How does a binder grip a surface where greasy side chains, charged groups and bare backbone lie side by side? This site on methylmalonyl-CoA epimerase, from an unclassified Thermoanaerobacterium, is built largely of strands and loops, with valine and isoleucine set among acidic residues, basic residues and glycines. Covering the nonpolar parts is generally favorable, but any polar group buried with them loses its water and needs a new partner.

The target sequence is: MIKKIDHIGIAVKSIEEASKFYEDVLGQKVVGIETLSSENLRTAFIKIGDIDIELLEATSSDSPVAKFIEKKGEGIQHIALEVDDIEASLEKLKSKGIRLIDEAPKTGAGGSKIAFVHPKSTNGVLLELCQR

The binder is a nanobody that starts as: QVQLVESVGGLVQPGDSLRLSCAASGPTSSIKSVAWFRQVPGKEREFVSHIFYNGYTEYADSVEGRFTISRDSAKRTVYLQMNTLAPEDTAAYYCAAANEGFRRVDRPELYTSWGQGTLVTVSS

Predicted structure:
Amino acid sequence: MIKKIDHIGIAVKSIEEASKFYEDVLGQKVVGIETLSSENLRTAFIKIGDIDIELLEATSSDSPVAKFIEKKGEGIQHIALEVDDIEASLEKLKSKGIRLIDEAPKTGAGGSKIAFVHPKSTNGVLLELCQR
Amino acid sequence: QVQLVESVGGLVQPGDSLRLSCAASGPTSSIKSVAWFRQVPGKEREFVSHIFYNGYTEYADSVEGRFTISRDSAKRTVYLQMNTLAPEDTAAYYCAAANEGFRRVDRPELYTSWGQGTLVTVSS
């Protein structure tokens, strides 16, 4: 079911400013910056071994990322787990009574299939399932 | 619209080196990513190499260690240095460009501008 941690999403006010620490201090390059217009955000990826850091910048106040920052400030917004079969994983979670934010997969960065699990079952951690 | 022109390829022997260039013209300030793909007749285009505007690079496993991608921003040109060429490297080589960077760079559909291709033949 779960293959690995795929990435950690960090809400930031500015990708350009936040990436300076990774590039200038840690020597890790941003490998891509994508715009997700349907989600009103930009994402930047930094590879750390087999796990990526995903910097998330809101492009409008309507973005979930903008709302996160307004309430909690900058910080870890979600953890993503790679799964073999996201439809099967979601059906298994539903059969166990787990509350889902997304009951069906949607398109994420890089064209992946993703779905969010409600943080009620995960000690307040927003958990993403992704299939690459 | 952005236009990409590859240098003339060539016929070389195994073990030789060859450098391809990809010159960009038009509204090139929007280009963030440039990649090289190659294609053998009857097969799909294969990812070769990619460079992001900040200098980050990626390579296909089959060419890593032998090929080097680089950029000269002043000349609006991206280069592919191909060393230790083998007959398996025989293909039409295409440069491609996009206005964004991507987590996965090896998908041809990510790139919105393409060169006409240039033939590289490594004798068997």

Numbering runs sequentially along each chain and follows no antibody scheme. Every structure and outcome here is computed, and none has been checked by experiment. Each candidate is made from, and compared with, the best design so far, called the parent sequence. At the outset, the binder meets the target through two loops, CDR2 and CDR3.

The first candidate changes R to N at position 103, in CDR3, and is predicted to bind far worse. In the parent sequence, R103 forms salt bridges with the target's D6 and D52, lies against F45, and makes hydrogen bonds involving backbone with D6 and E34. With asparagine, the binder cannot be placed reliably. A short, neutral amide probably cannot replace a long cation that reaches both carboxylates, even though the arginine sits near the like charge of target R132.

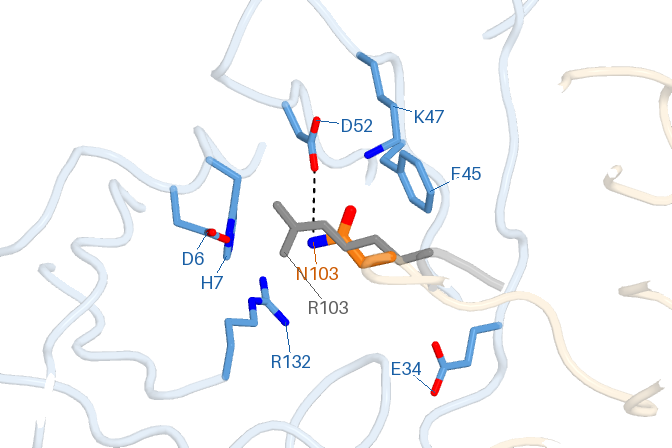
R to N at position 103, with the old side chain in gray, the new one in orange, and target residues including D6, F45 and D52 in blue. The close-ups each come from a single predicted structure, whose polar contacts are dashed; the text goes by what most predictions agree on, which may be fewer bonds.

Changing N to S at position 54, in CDR2, makes the modelled interaction weaker. N54 hydrogen bonds to target E23 and to the backbone of V30, while its own backbone bonds to target K29. The serine candidate yields no dependable complex, so the explanation is an inference: a shorter hydroxyl side chain may be unable to span the partners that the amide connects.

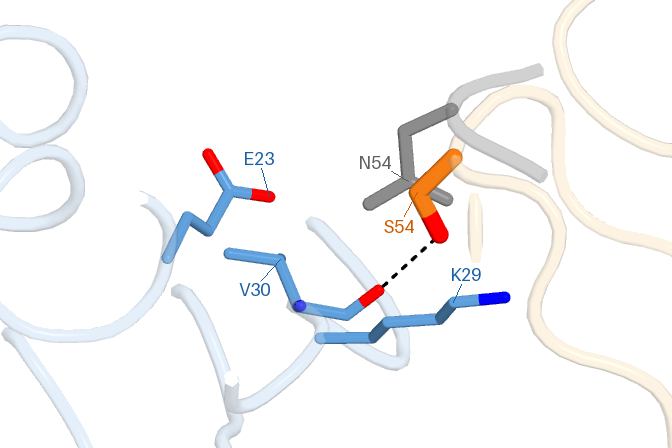
N to S at position 54, beside target E23, K29 and V30.

Next comes V to P at position 105, in CDR3, which the calculation favors. Neither residue keeps a steady contact with the target, but nearby binder R107 now rests against target G110. Proline restricts the backbone, so it may help by shaping the loop that presents other side chains. This candidate becomes the parent sequence.

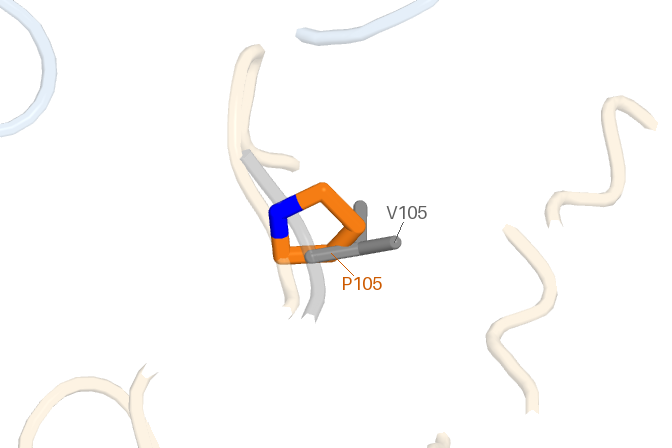
V to P at position 105, with no target residue near enough to draw.

With F to L at position 52, in CDR2, predicted binding stays about the same. Phenylalanine covers target V30, V31, G32 and I33, whereas leucine reaches only the valines. The backbone hydrogen bond from binder R103 to target E34 also disappears, as does the packing of R107 against target G110. A smaller hydrophobic group seems adequate here, but the parent sequence keeps F52.

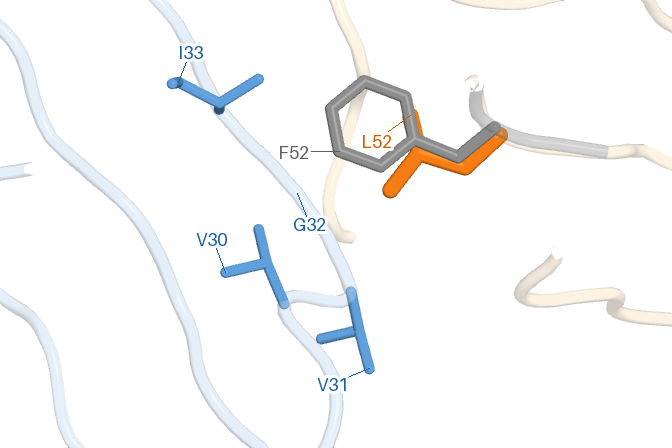
F to L at position 52, alongside target V30, V31, G32 and I33.

The substitution of E to N at position 100, in CDR3, is disfavored by the calculation. E100 lies against target E34 and T35, hydrogen bonding to both the side chain and the backbone of T35. Asparagine, shorter and uncharged, only grazes this stretch. In this setting it apparently cannot reach well enough to keep those bonds.

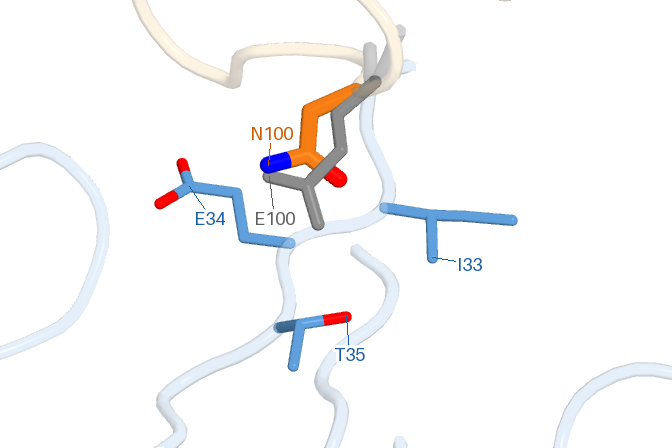
E to N at position 100, near target I33, E34 and T35.

A candidate with Y to F at position 56, in CDR2, is predicted to bind worse. Both rings sit against target K29 and V31, so the local contacts do not explain why removing the hydroxyl matters. Elsewhere, binder R107 loses its packing with target G110, which could reflect a subtle change in how the binder sits.

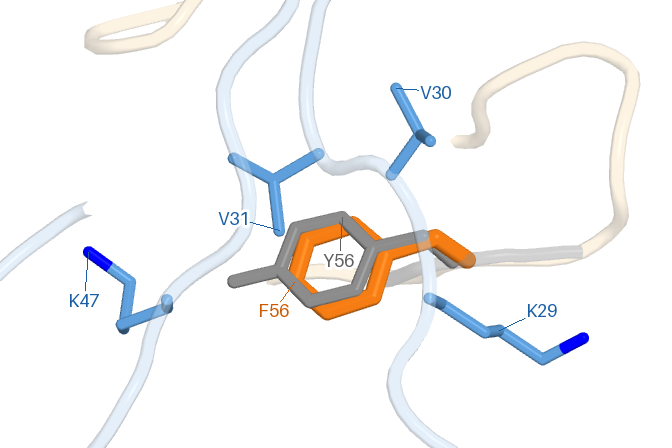
Y to F at position 56, with target K29, V30, V31 and K47.

When K to N at position 32, in CDR1, is combined with E to N at position 100, the modelled interaction gets much weaker. No trustworthy bound arrangement emerges. Binder K32 has no steady target contact in the parent sequence, while E100 holds target T35. The pair fares worse than the substitution at 100 did alone, suggesting an indirect role for the lysine, although its substitution is not tested separately.

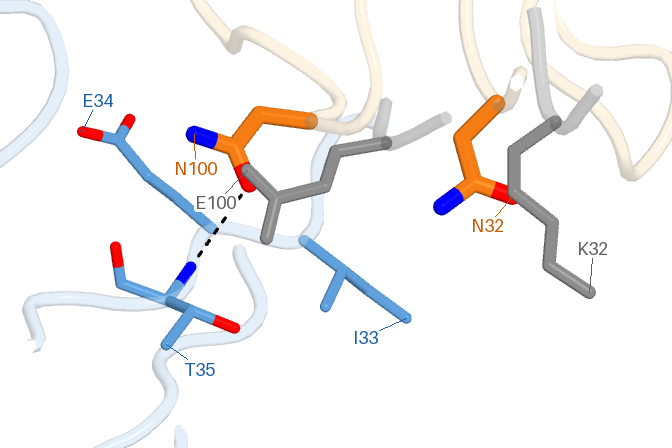
K to N at position 32 and E to N at position 100, near target I33, E34 and T35.

Pairing E to R at position 100 with P to V at position 105 is strongly disfavored by the calculation. The binder's placement becomes uncertain. This candidate gives up the helpful proline and replaces the glutamate that bonds to target T35 with a longer, oppositely charged residue. Arginine might look attractive beside target E34, but a nearby charge does not guarantee a workable geometry. Either substitution could contribute to the loss.

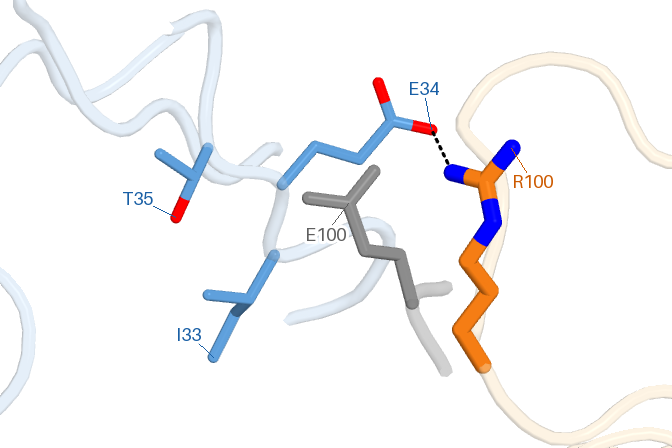
E to R at position 100, beside target I33, E34 and T35.

The next candidate joins F to L at position 52 with E to N at position 100, and it is predicted to bind better. L52 touches target V30 and V31, while N100 now lies against target E34 and hydrogen bonds to the backbone of T35. Binder K32 and Y53 both gain contact with target I33. In exchange, N54 loses its hydrogen bond to target E23, and R103 loses its backbone-mediated bonds to target D6 and E34.

Separately, one substitution was neutral and the other unfavorable, so the gain belongs to the combination. Perhaps shortening both side chains lets the loops settle around target I33 in a way that neither allows alone. Both enter the parent sequence.

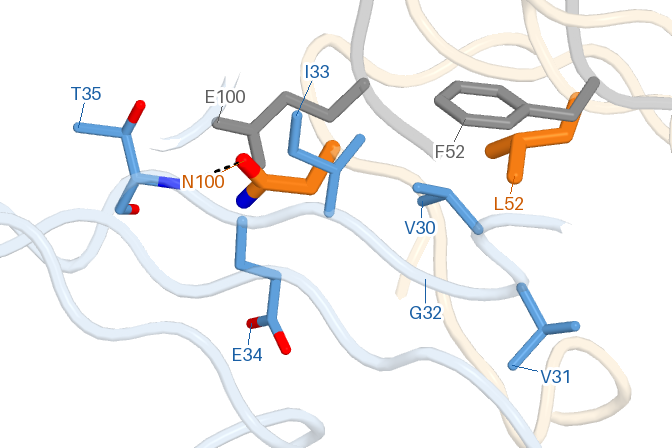
F to L at position 52 and E to N at position 100, along target V30 through T35.

After a change of D to G at position 106, in CDR3, the modelled interaction gets stronger. Neither residue holds on to the target, but the neighbors do more: binder R107 gains packing and a hydrogen bond with the backbone of target G111, and binder L110 meets target G110. Meanwhile L52 lets go of target V30. Glycine's conformational freedom, or the removal of a negative charge, may help CDR3 fit this glycine-rich patch. G106 is carried forward.

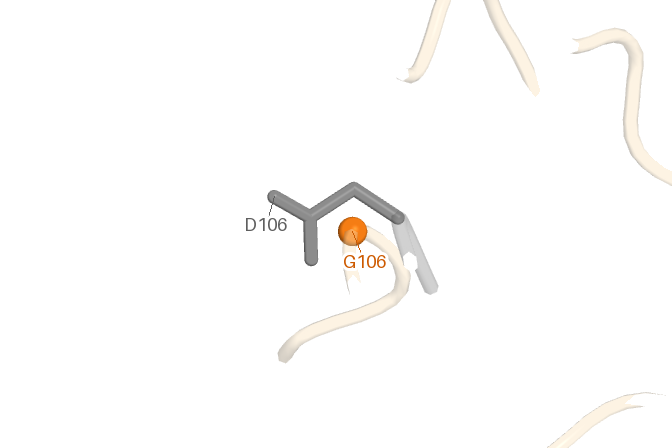
D to G at position 106, with no target residue within drawing range.

Substituting L to D at position 52 gives a candidate predicted to bind much worse. Leucine rests on target V31, and with aspartate no convincing complex is found. Since phenylalanine and leucine are both accepted here, the likely problem is the cost of stripping water from a carboxylate against a nonpolar surface.

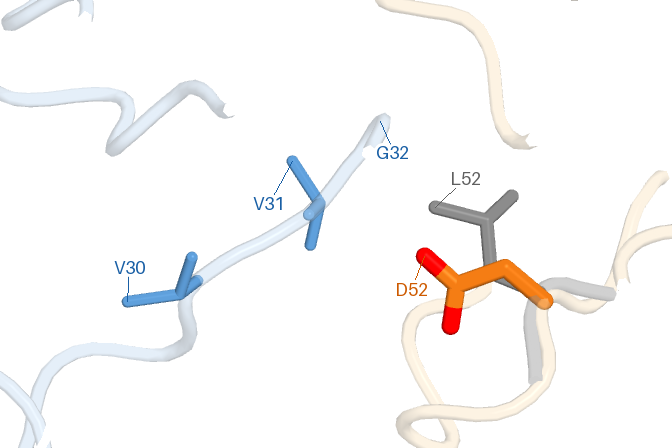
L to D at binder position 52, facing target V30, V31 and G32.

Together, Y to F at position 53, in CDR2, and R to S at position 107, in CDR3, weaken the modelled interaction. F53 keeps the tyrosine's contact with target I33, but S107 loses the arginine's hydrogen bonds to the backbone of target G110 and G111. Binder N54 also loses its backbone bond to target K29. The contacts point toward position 107, though this pair cannot separate the effects.

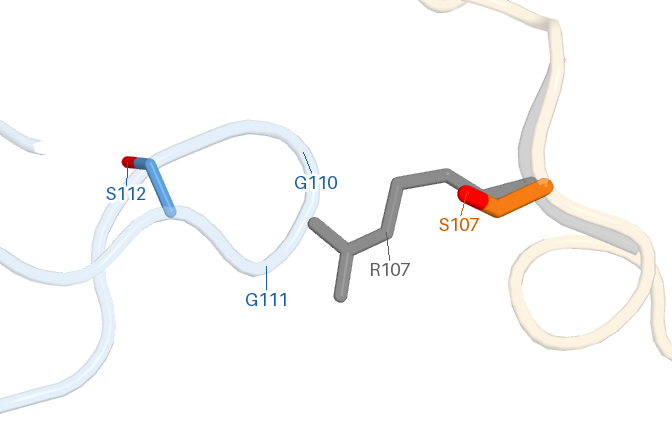
R to S at position 107, near target G110, G111 and S112.

Another CDR3 candidate carries R to Y at position 104 and R to Y at position 107, and the calculation disfavors it heavily. In the parent sequence, R104 forms a salt bridge with target D6 while lying against the like-charged R132, and R107 engages the target's glycines. The double tyrosine has no reliable bound position. Neutral, rigid rings probably replace these flexible cations poorly, but the share of each is unknown.

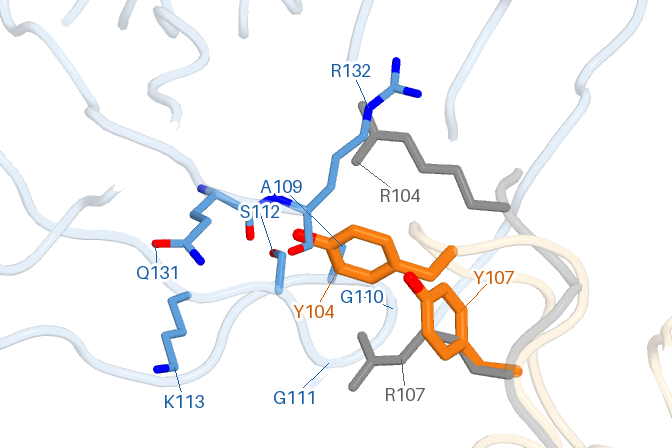
R to Y at positions 104 and 107, overlaid on the parent's pose near target G110, G111, S112 and R132.

With Y to A at position 56 and R to K at position 107, the nanobody is predicted to bind worse. Alanine merely brushes target K29 and V30, where the ring covered K29 and V31, and lysine makes only glancing contact around target G110 and G111. Binder L52 regains target V30, and R103 adds a backbone hydrogen bond to target V31, evidently without making up the difference. This candidate alone cannot say which substitution costs more.

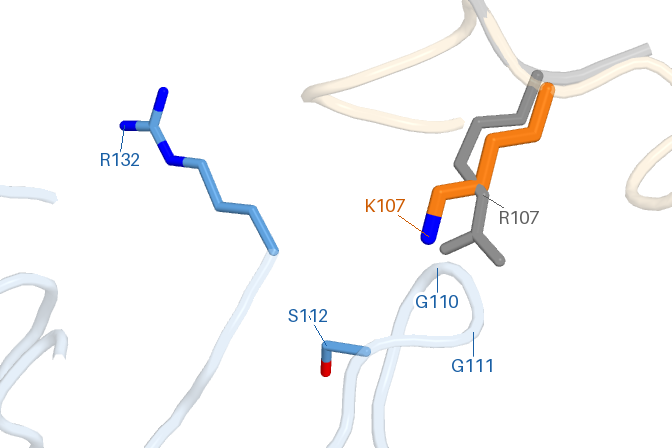
R to K at position 107, with target G110, G111, S112 and R132.

Changing N to K at position 100 makes the modelled interaction far weaker. Lysine keeps neither the asparagine's contact with target E34 nor its bond to T35, and the binder shifts. New contacts form with target K29, V31 and K47, but target I33 loses both its packing with binder K32 and Y53 and its backbone pairing with G101. As the earlier arginine candidate also suggests, a long cation seems to fit this position badly.

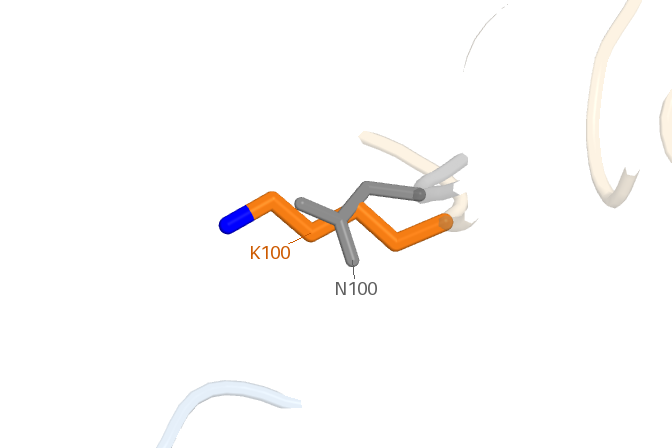
N to K at position 100, with the parent laid onto the candidate's pose and no target residue near enough to draw.

For R to L at position 107, the calculation returns an unfavorable result. Leucine only skims target G110, and its side chain cannot hydrogen bond to the backbone there or at G111. Binder L52 recovers contact with target V30, but the candidate still falls behind. Glycines offer little for a hydrophobic side chain to grip, so this patch probably prefers a hydrogen bond donor.

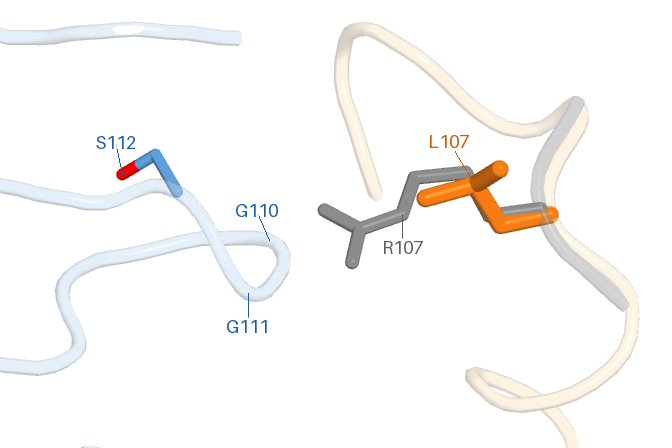
R to L at position 107, beside target G110, G111 and S112.

The candidate with Y to K at position 56 is predicted to bind far worse. Tyrosine lies across target K29 and V31, whereas the lysine version cannot be positioned with confidence. Losing the ring while bringing a positive charge toward target K29 is a plausible cause, and would explain why this fares worse than the phenylalanine and alanine candidates.

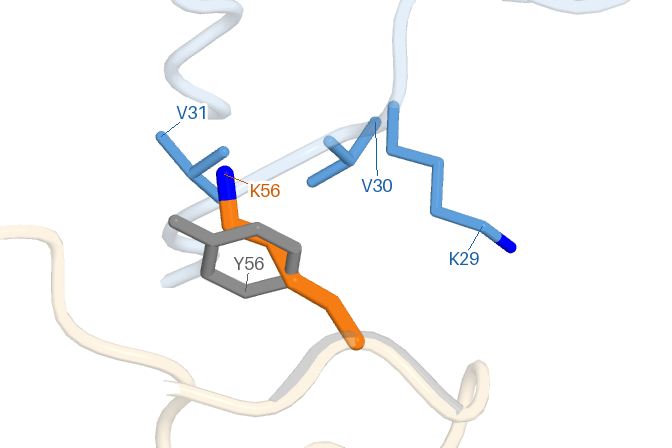
Y to K at position 56, overlaid on the parent's pose near target K29, V30 and V31.

On its own, R to K at position 107 leaves the modelled interaction essentially unchanged. Lysine keeps the hydrogen bond to the backbone of target G110, though it gives up G111, so a long, positive donor appears sufficient. This also suggests that alanine at position 56 drove the loss when the two were combined. The parent sequence retains R107.

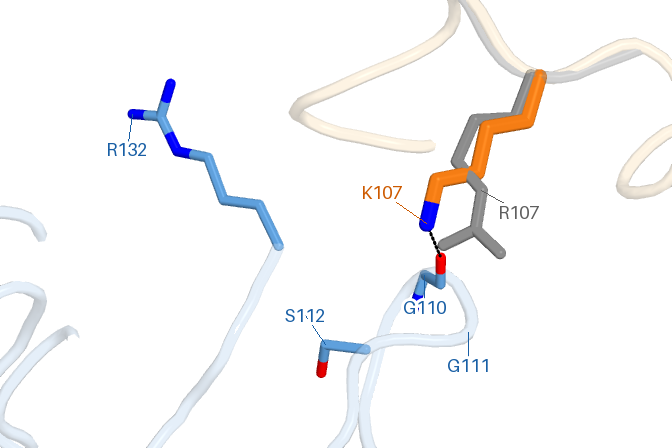
R to K at position 107, near target G110, G111, S112 and R132.

The best design overall carries F to L at position 52, E to N at position 100, V to P at position 105 and D to G at position 106. It is predicted to bind far better than the starting nanobody, and its interface is modelled with confidence.

Its sequence is: QVQLVESVGGLVQPGDSLRLSCAASGPTSSIKSVAWFRQVPGKEREFVSHILYNGYTEYADSVEGRFTISRDSAKRTVYLQMNTLAPEDTAAYYCAAANNGFRRPGRPELYTSWGQGTLVTVSS

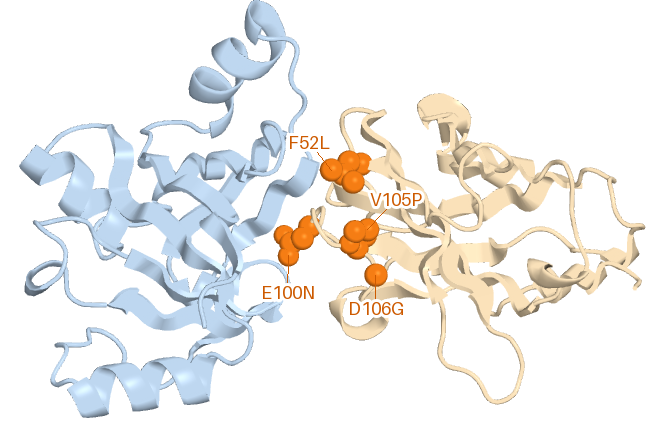
The whole final complex, with the target in pale blue, the binder in pale orange, and side chains that differ from the start as orange spheres.

Against this target, the predictions favor a CDR3 that puts positive charge in specific places. Binder R103 pairs with target D6 and D52, and R104 also reaches D6, although its contribution is not isolated. Position 107 calls for a long donor, arginine or lysine, directed at the backbone around target G110. Between these residues, proline at 105 and glycine at 106 are favored without steady contacts of their own, probably through loop shape.

Along the target stretch from K29 to T35, the predictions favor a hydrophobic residue at binder position 52, asparagine at 54 and tyrosine at 56. Binder K32, Y53 and the backbone of G101 gather around target I33, and F102 lies against target E34. Asparagine at position 100 is favored with leucine at 52 but not with phenylalanine, so those positions are best chosen together. The calculations argue against aspartate at 52, lysine at 56, a long cation at 100, and trading the arginine at 103 or 107 for the neutral side chains tried here.